Designing a minibinder for a bacterial Nudix hydrolase domain

The site on this bacterial Nudix hydrolase domain-containing protein mixes greasy side chains with charged groups and exposed backbone. A binder has to cover the nonpolar surface while giving partners to the polar groups that it cuts off from water.

The target sequence is: MSRTYPDRPIVGVGAVVFRGNEVLLIRRGKPPRMGDWSLPGGMQEIGETVFEAAVREVQEETGVTICDIALIDVVDSITLDDDARVQFHYTLIDVVAKWRSGEPAGGSDAMHAEFVSLDDVSKMVLWRETHRIIAKARDMLGL

The starting minibinder, 65 residues long, is: MLSLRFYYLEYYEVEDEKGREYYLYVVIDEDGNIYYLYEPKDGSQKVILVDEDGNEYEYYFSYYF

All structures and binding effects described here are computed, and none is measured. Each step makes mutations in the binder and is judged against the current lead, the best design up to that point.

Are Y8H and V27M together likely to harm binding? Yes, they are likely harmful, and both are dropped. In the binder's first strand, Tyr8 pairs with the backbone of target Lys123, hydrogen-bonds to that of Leu126 and rests against Met124, Val125 and His131. Binder Val27, in the second strand, also meets target Val125. The variant cannot be placed reliably, so the cause remains open.

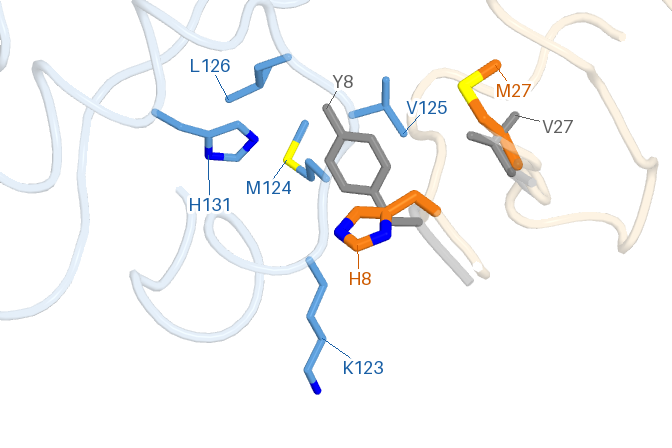
Y8H and V27M with target Lys123 to Leu126 and His131, showing old side chains in gray, new ones in orange and target residues in blue. These views use one predicted model apiece and draw its polar contacts as dashes; the text counts only contacts that most of the models share.

Is Y64H with F65N a predicted gain, loss or neutral change for binding? A large loss, and neither is kept. In the binder's tail, Tyr64 lies against target Val13, Leu39 and Leu92 and hydrogen-bonds to Asp94, while binder Phe65 covers target Met43, Tyr90 and Leu92. Making both smaller and more polar may sacrifice too much packing, though no dependable model of the variant confirms this.

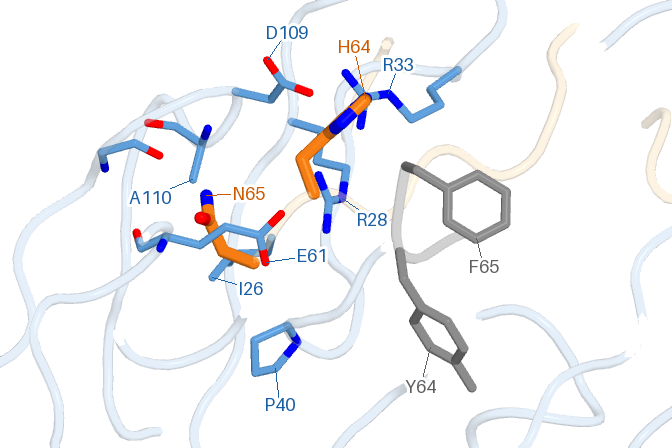
Y64H and F65N laid onto the earlier pose, with target residues including Arg28, Pro40 and Glu61.

Is complex formation predicted to be favoured or disfavoured by Y8L with F65Y? Disfavoured, so the current lead stands. Leucine cannot make the side-chain hydrogen bond of binder Tyr8, and tyrosine adds a hydroxyl to the binder's terminal ring. Either could matter, but the new binding geometry is uncertain.

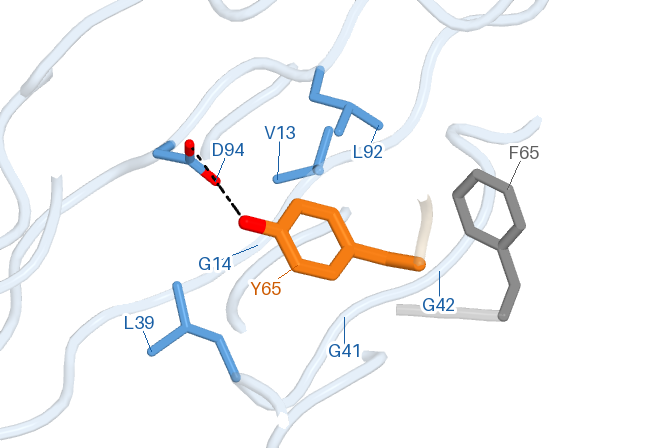
F65Y with target residues including Val13, Leu39, Leu92 and Asp94.

Is F65P likely to harm binding? No, it is likely neutral, and it is not adopted. Proline retains the ring's contacts with target Gly12, Tyr90 and Leu92, gives up Gly42 and Met43, and makes a backbone hydrogen bond to Arg3. Binder Ser62 and Tyr63 lose hydrogen bonds to target Asp36 and Ser77. The terminal position apparently does not require an aromatic ring.

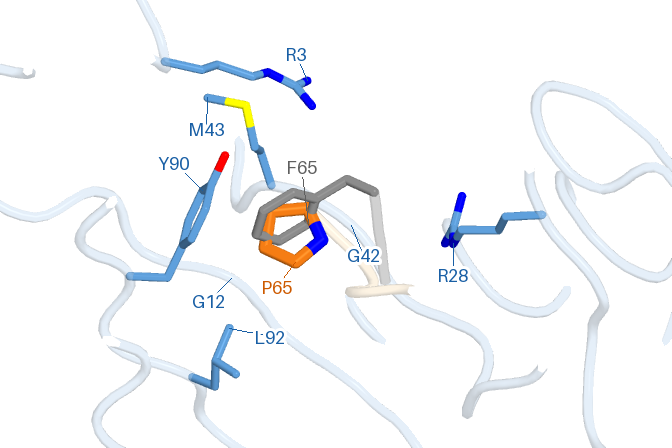
F65P with target residues including Arg3, Gly12, Tyr90 and Leu92.

Does F6L with Y25I count as gain, loss or neutral for predicted binding? Loss, and both are discarded. In the first strand, binder Leu6 keeps phenylalanine's backbone pairing and packing with target Val125 and adds Met34. In the second, binder Ile25 loses tyrosine's faint contact with target Arg128, from which binder Glu39 also withdraws. Poorer coverage of that arginine may contribute, but the mutations are not tested separately.

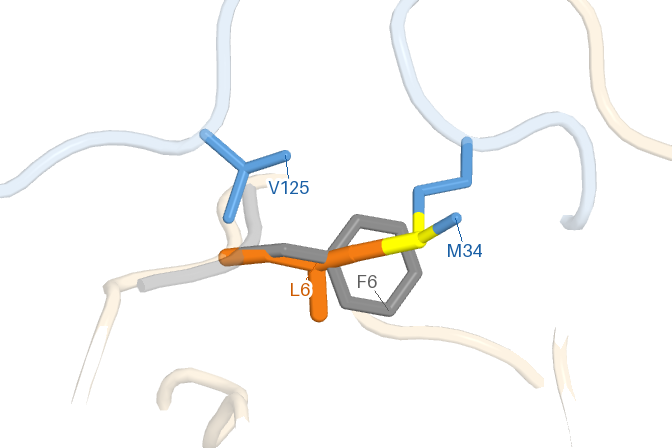
F6L with target Met34 and Val125.

Are G43N and Y64H expected to favour or disfavour the complex? They favour it, and both enter the current lead. Binder Gly43 has no lasting contact, whereas asparagine in this loop hydrogen-bonds to the backbone of target Asp76 and pairs its own backbone with Ile78. Binder His64 loses tyrosine's bond to target Asp94 but still lies against Val13 and Leu92. Fastening the loop to a target strand plausibly helps, although the credit belongs to the pair.

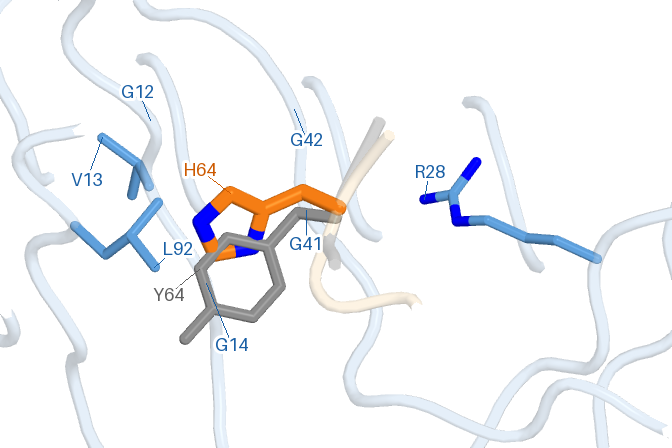
Y64H with target residues including Val13, Arg28, Gly41 and Leu92.

Is M1Q with Y59F likely to be harmful to binding? Yes, likely harmful, so neither stays. Binder position 1 makes no consistent contact either way. Binder Tyr59, in the fifth strand, hydrogen-bonds to target Asp36, while phenylalanine leans on Met34 instead. Losing the hydroxyl that partners the carboxylate is the likelier cause.

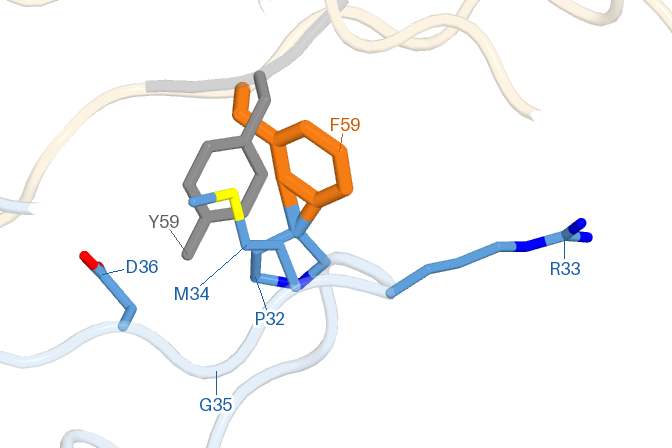
Y59F with the target loop from Pro32 to Asp36.

Is E39F with S44D a gain, a loss or neutral in modelled binding? A large loss, and the pair is rejected. Binder Glu39, in the third strand, forms a salt bridge with target Arg128, and Ser44 in the following binder loop hydrogen-bonds to target Ile78, Thr79 and Trp127. Phenylalanine removes the complementary charge, and aspartate may fit serine's polar niche poorly. Both ideas are tentative because the variant has no trustworthy bound structure.

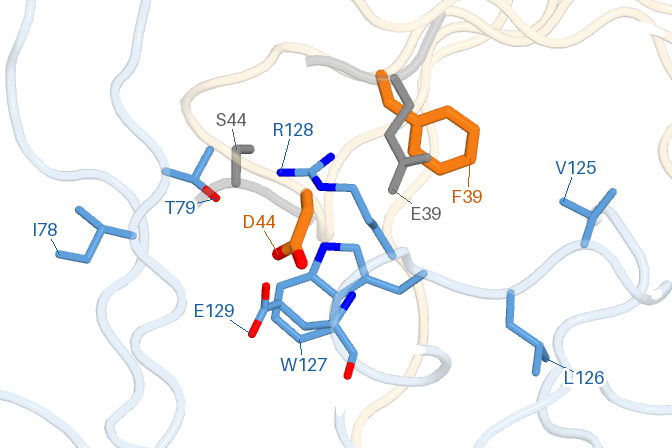
E39F and S44D laid onto the earlier pose, with target Ile78, Thr79 and Val125 to Glu129.

Is the predicted complex favoured or disfavoured by Y8F with Y59A? Disfavoured, and both tyrosines remain. Binder Phe8 preserves backbone pairing and packing but loses the hydrogen bonds to target Leu126 and His131. Binder Ala59 gives up target Asp36 and only grazes Pro32 and Met34. This again suggests value in binder Tyr59, without isolating it.

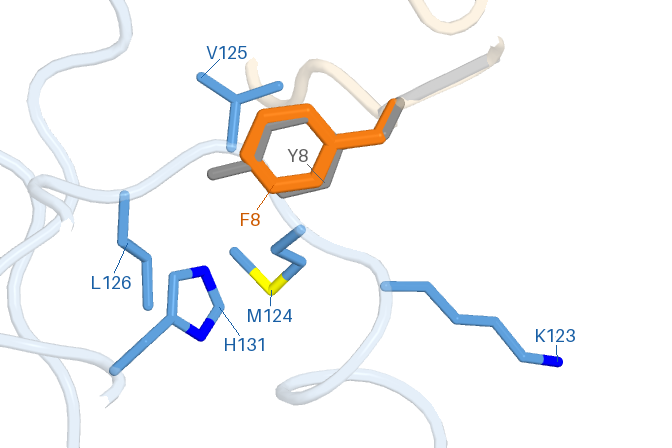
Y8F with target Lys123 to Leu126 and His131.

Is S62G likely to harm binding? No, it is likely beneficial, and it joins the current lead. Binder Ser62 hydrogen-bonds to target Asp36, which glycine merely brushes. However, neighbouring binder Tyr63 now settles against target Val13 and Gly14 and bonds to the latter's backbone. Glycine's small size and backbone freedom may let the tail sit more comfortably, outweighing the lost bonds.

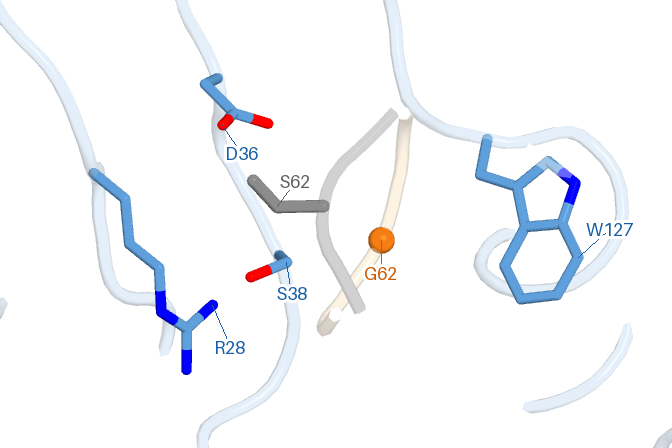
S62G with target Arg28, Asp36, Ser38 and Trp127.

Should Y8I with F65Q be labelled a predicted gain, loss or neutral change? Neutral, so the current lead is unchanged. Binder Ile8 loses tyrosine's side-chain hydrogen bonds but still covers target Met124 and Val125 and regains backbone pairing with Lys123. Binder Gln65 gives up the ring's packing and only skims target Arg3 and Arg28. New contacts from binder Val27 and Tyr35 to target Met34 may compensate.

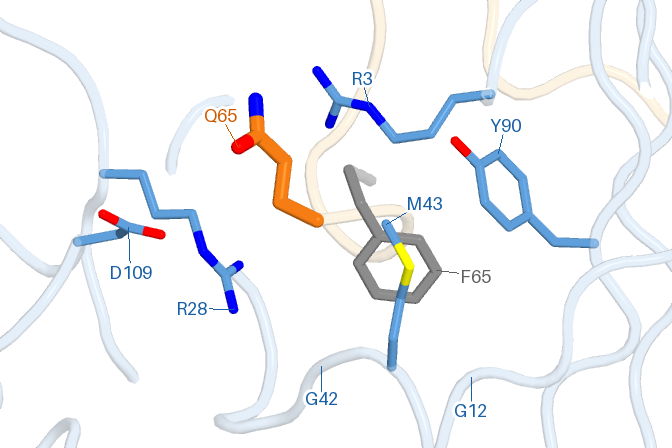
F65Q with target residues including Arg3, Arg28, Met43 and Tyr90.

Is complex formation expected to be favoured or disfavoured by L2F? Neither, and leucine stays. Binder Leu2, in the N-terminal loop, has no regular partner, and phenylalanine makes only glancing contact with target Arg27. The larger side chain probably buries too little surface to matter.

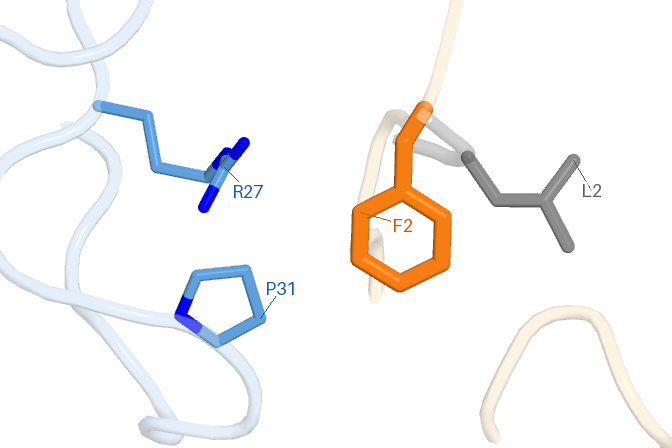
L2F with target Arg27 and Pro31.

Are S44P and Q45D together likely to harm binding? Yes, likely harmful, and both are set aside. Binder Pro44 loses serine's bonds to target Ile78 and Thr79, consistent with its lack of an amide hydrogen and a hydroxyl. Binder Asp45 trades glutamine's bond to target Ser77 for one to Trp127. The binder also shifts on the target, suggesting that this loop helps set its position.

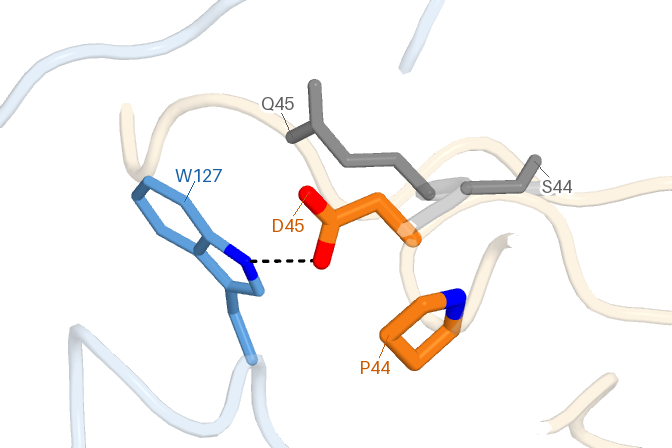
S44P and Q45D with target Trp127, the old binder laid onto the new pose.

Is Y11E with F65Q a gain, a loss or neutral for predicted binding? A gain, and both are carried forward. Binder Tyr11, in the first strand, has no stable contact, but glutamate forms a salt bridge with target Arg128. Binder Gln65 exchanges the ring's contacts, including target Met43 and Tyr90, for Arg28. Since F65Q also appears in a neutral pair, the new charge pairing is the more plausible source, though it is not tested alone.

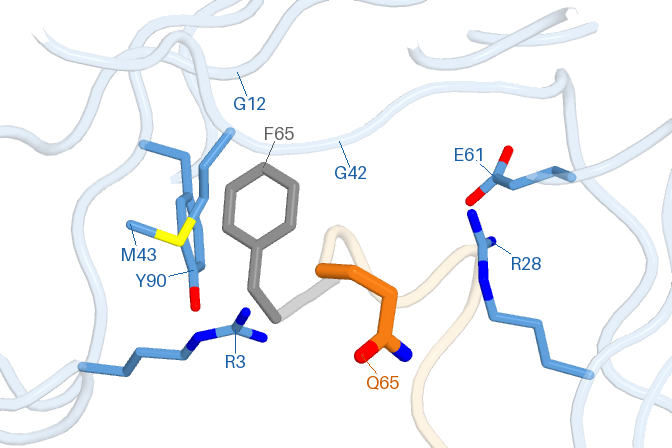
F65Q with target residues including Arg28, Met43, Glu61 and Tyr90.

On this current lead, does L2F favour or disfavour the modelled complex? Neither, and it is not retained. Binder Leu2 now rests on target Pro31, and phenylalanine moves to Pro32. Swapping one peripheral nonpolar contact for another seems an even trade.

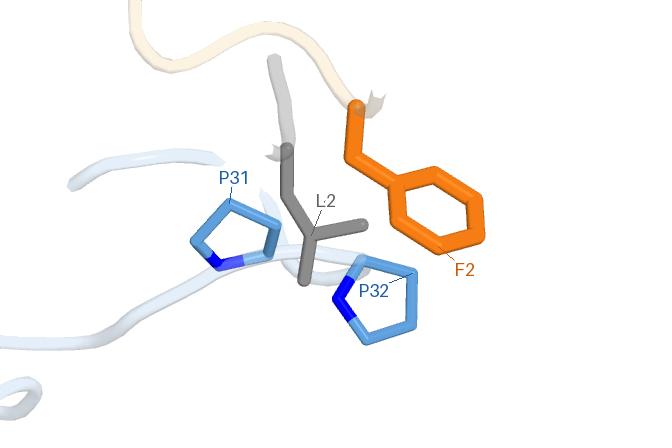
L2F with target Pro31 and Pro32.

Is Q45P likely to be harmful to binding? Yes, likely harmful, so glutamine stays. Proline still touches target Trp127 but loses glutamine's hydrogen bond and packing with Ser77. Binder Asn43 also loses its backbone pairing with target Ile78, and binder Glu11 its salt bridge. Proline probably distorts the loop as well as removing a polar partner.

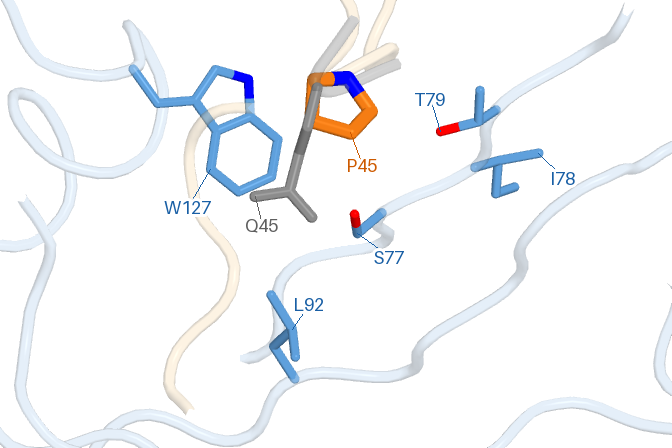
Q45P with target Ser77 to Thr79, Leu92 and Trp127.

Does Y8I with E15V bring a predicted gain, loss or neutral result? Neutral, and neither is taken up. Binder Ile8 keeps the backbone bond to target Lys123 and the packing on Met124 and Val125, while losing Leu126 and His131. Position 15, in the same binder strand, has no persistent contact in either form. A new salt bridge from binder Arg5 to target Asp120 may offset the losses.

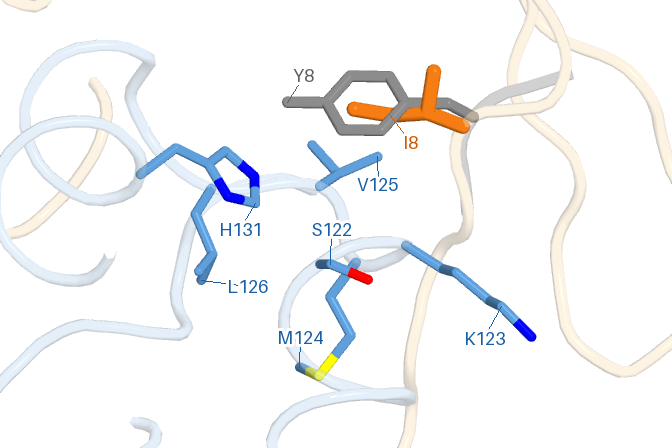
Y8I with target Ser122 to Leu126 and His131.

Is complex formation predicted to be favoured or disfavoured by L4G with V27E? Strongly disfavoured, and both are dropped. In the N-terminal loop, binder Gly4 keeps a backbone bond to target Trp37 but loses leucine's packing on Arg27 and Pro31. Binder Glu27 still meets target Val125, now setting a charged side chain against a nonpolar one. Lost packing and the cost of stripping water from a carboxylate may both contribute.

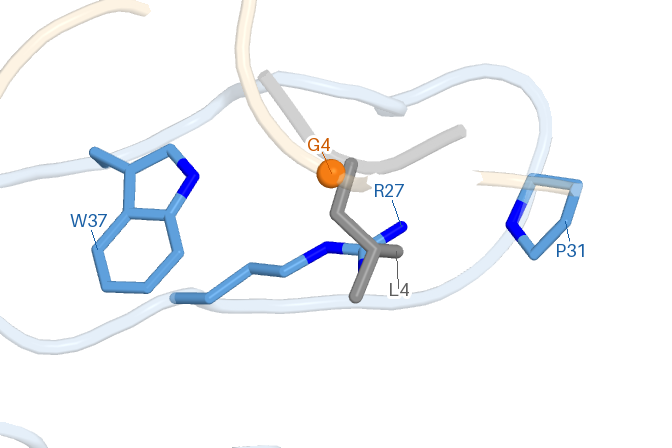
L4G with target Arg27, Pro31 and Trp37.

Is F61Q likely to harm binding? Yes, it is likely very harmful, and phenylalanine stays. At the base of the tail, binder Phe61 lies against target Val125, Leu126 and Trp127, whereas glutamine scarcely reaches Asp36 and Trp127. Binder Leu4 and Tyr8 lose contacts too. As this mutation comes alone, it points to the ring as a hydrophobic anchor that a polar amide cannot replace.

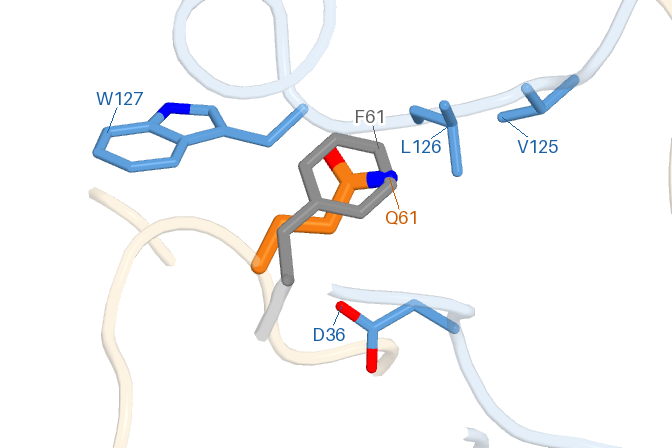
F61Q with target Asp36 and Val125 to Trp127.

The best design carries Y11E, G43N, S62G, Y64H and F65Q, and is predicted to bind far better than the start, with a confidently modelled interface. Its sequence is: MLSLRFYYLEEYEVEDEKGREYYLYVVIDEDGNIYYLYEPKDNSQKVILVDEDGNEYEYYFGYHQ

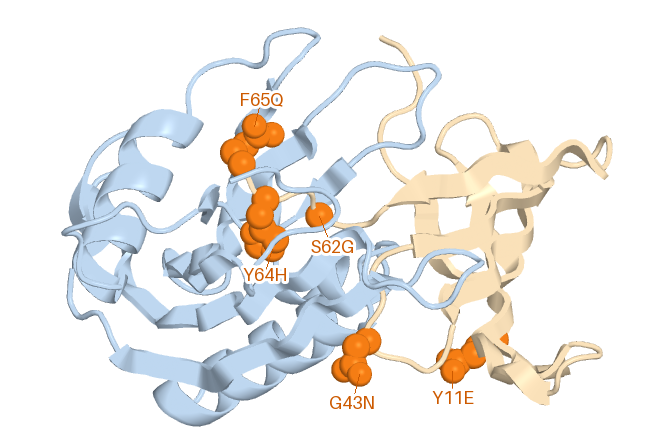
The whole final complex, with the target pale blue, the binder pale orange and side chains that differ from the start as orange spheres.

The predictions favour a binder that covers target Met124 to Trp127 with nonpolar side chains. Binder Phe61 has the clearest support, and paired mutations suggest keeping Phe6 and Val27 there, along with Leu4 against target Arg27 and Pro31. Binder position 8 accepts tyrosine or isoleucine, while histidine, leucine and phenylalanine appear only in pairs that fare worse.

Around that patch, the predictions favour matched polar groups. Binder Asn43, Ser44 and Gln45 hydrogen-bond along target Asp76 to Thr79, binder Glu11 and Glu39 engage target Arg128, and binder Tyr59 offers a hydroxyl to target Asp36. In the binder's tail, glycine is preferred to serine at 62 and position 65 can do without a ring. The changes to avoid, on these predictions, are a polar amide at binder position 61, proline in the loop at 44 and 45, and the costly pairs Y64H with F65N, E39F with S44D, and L4G with V27E.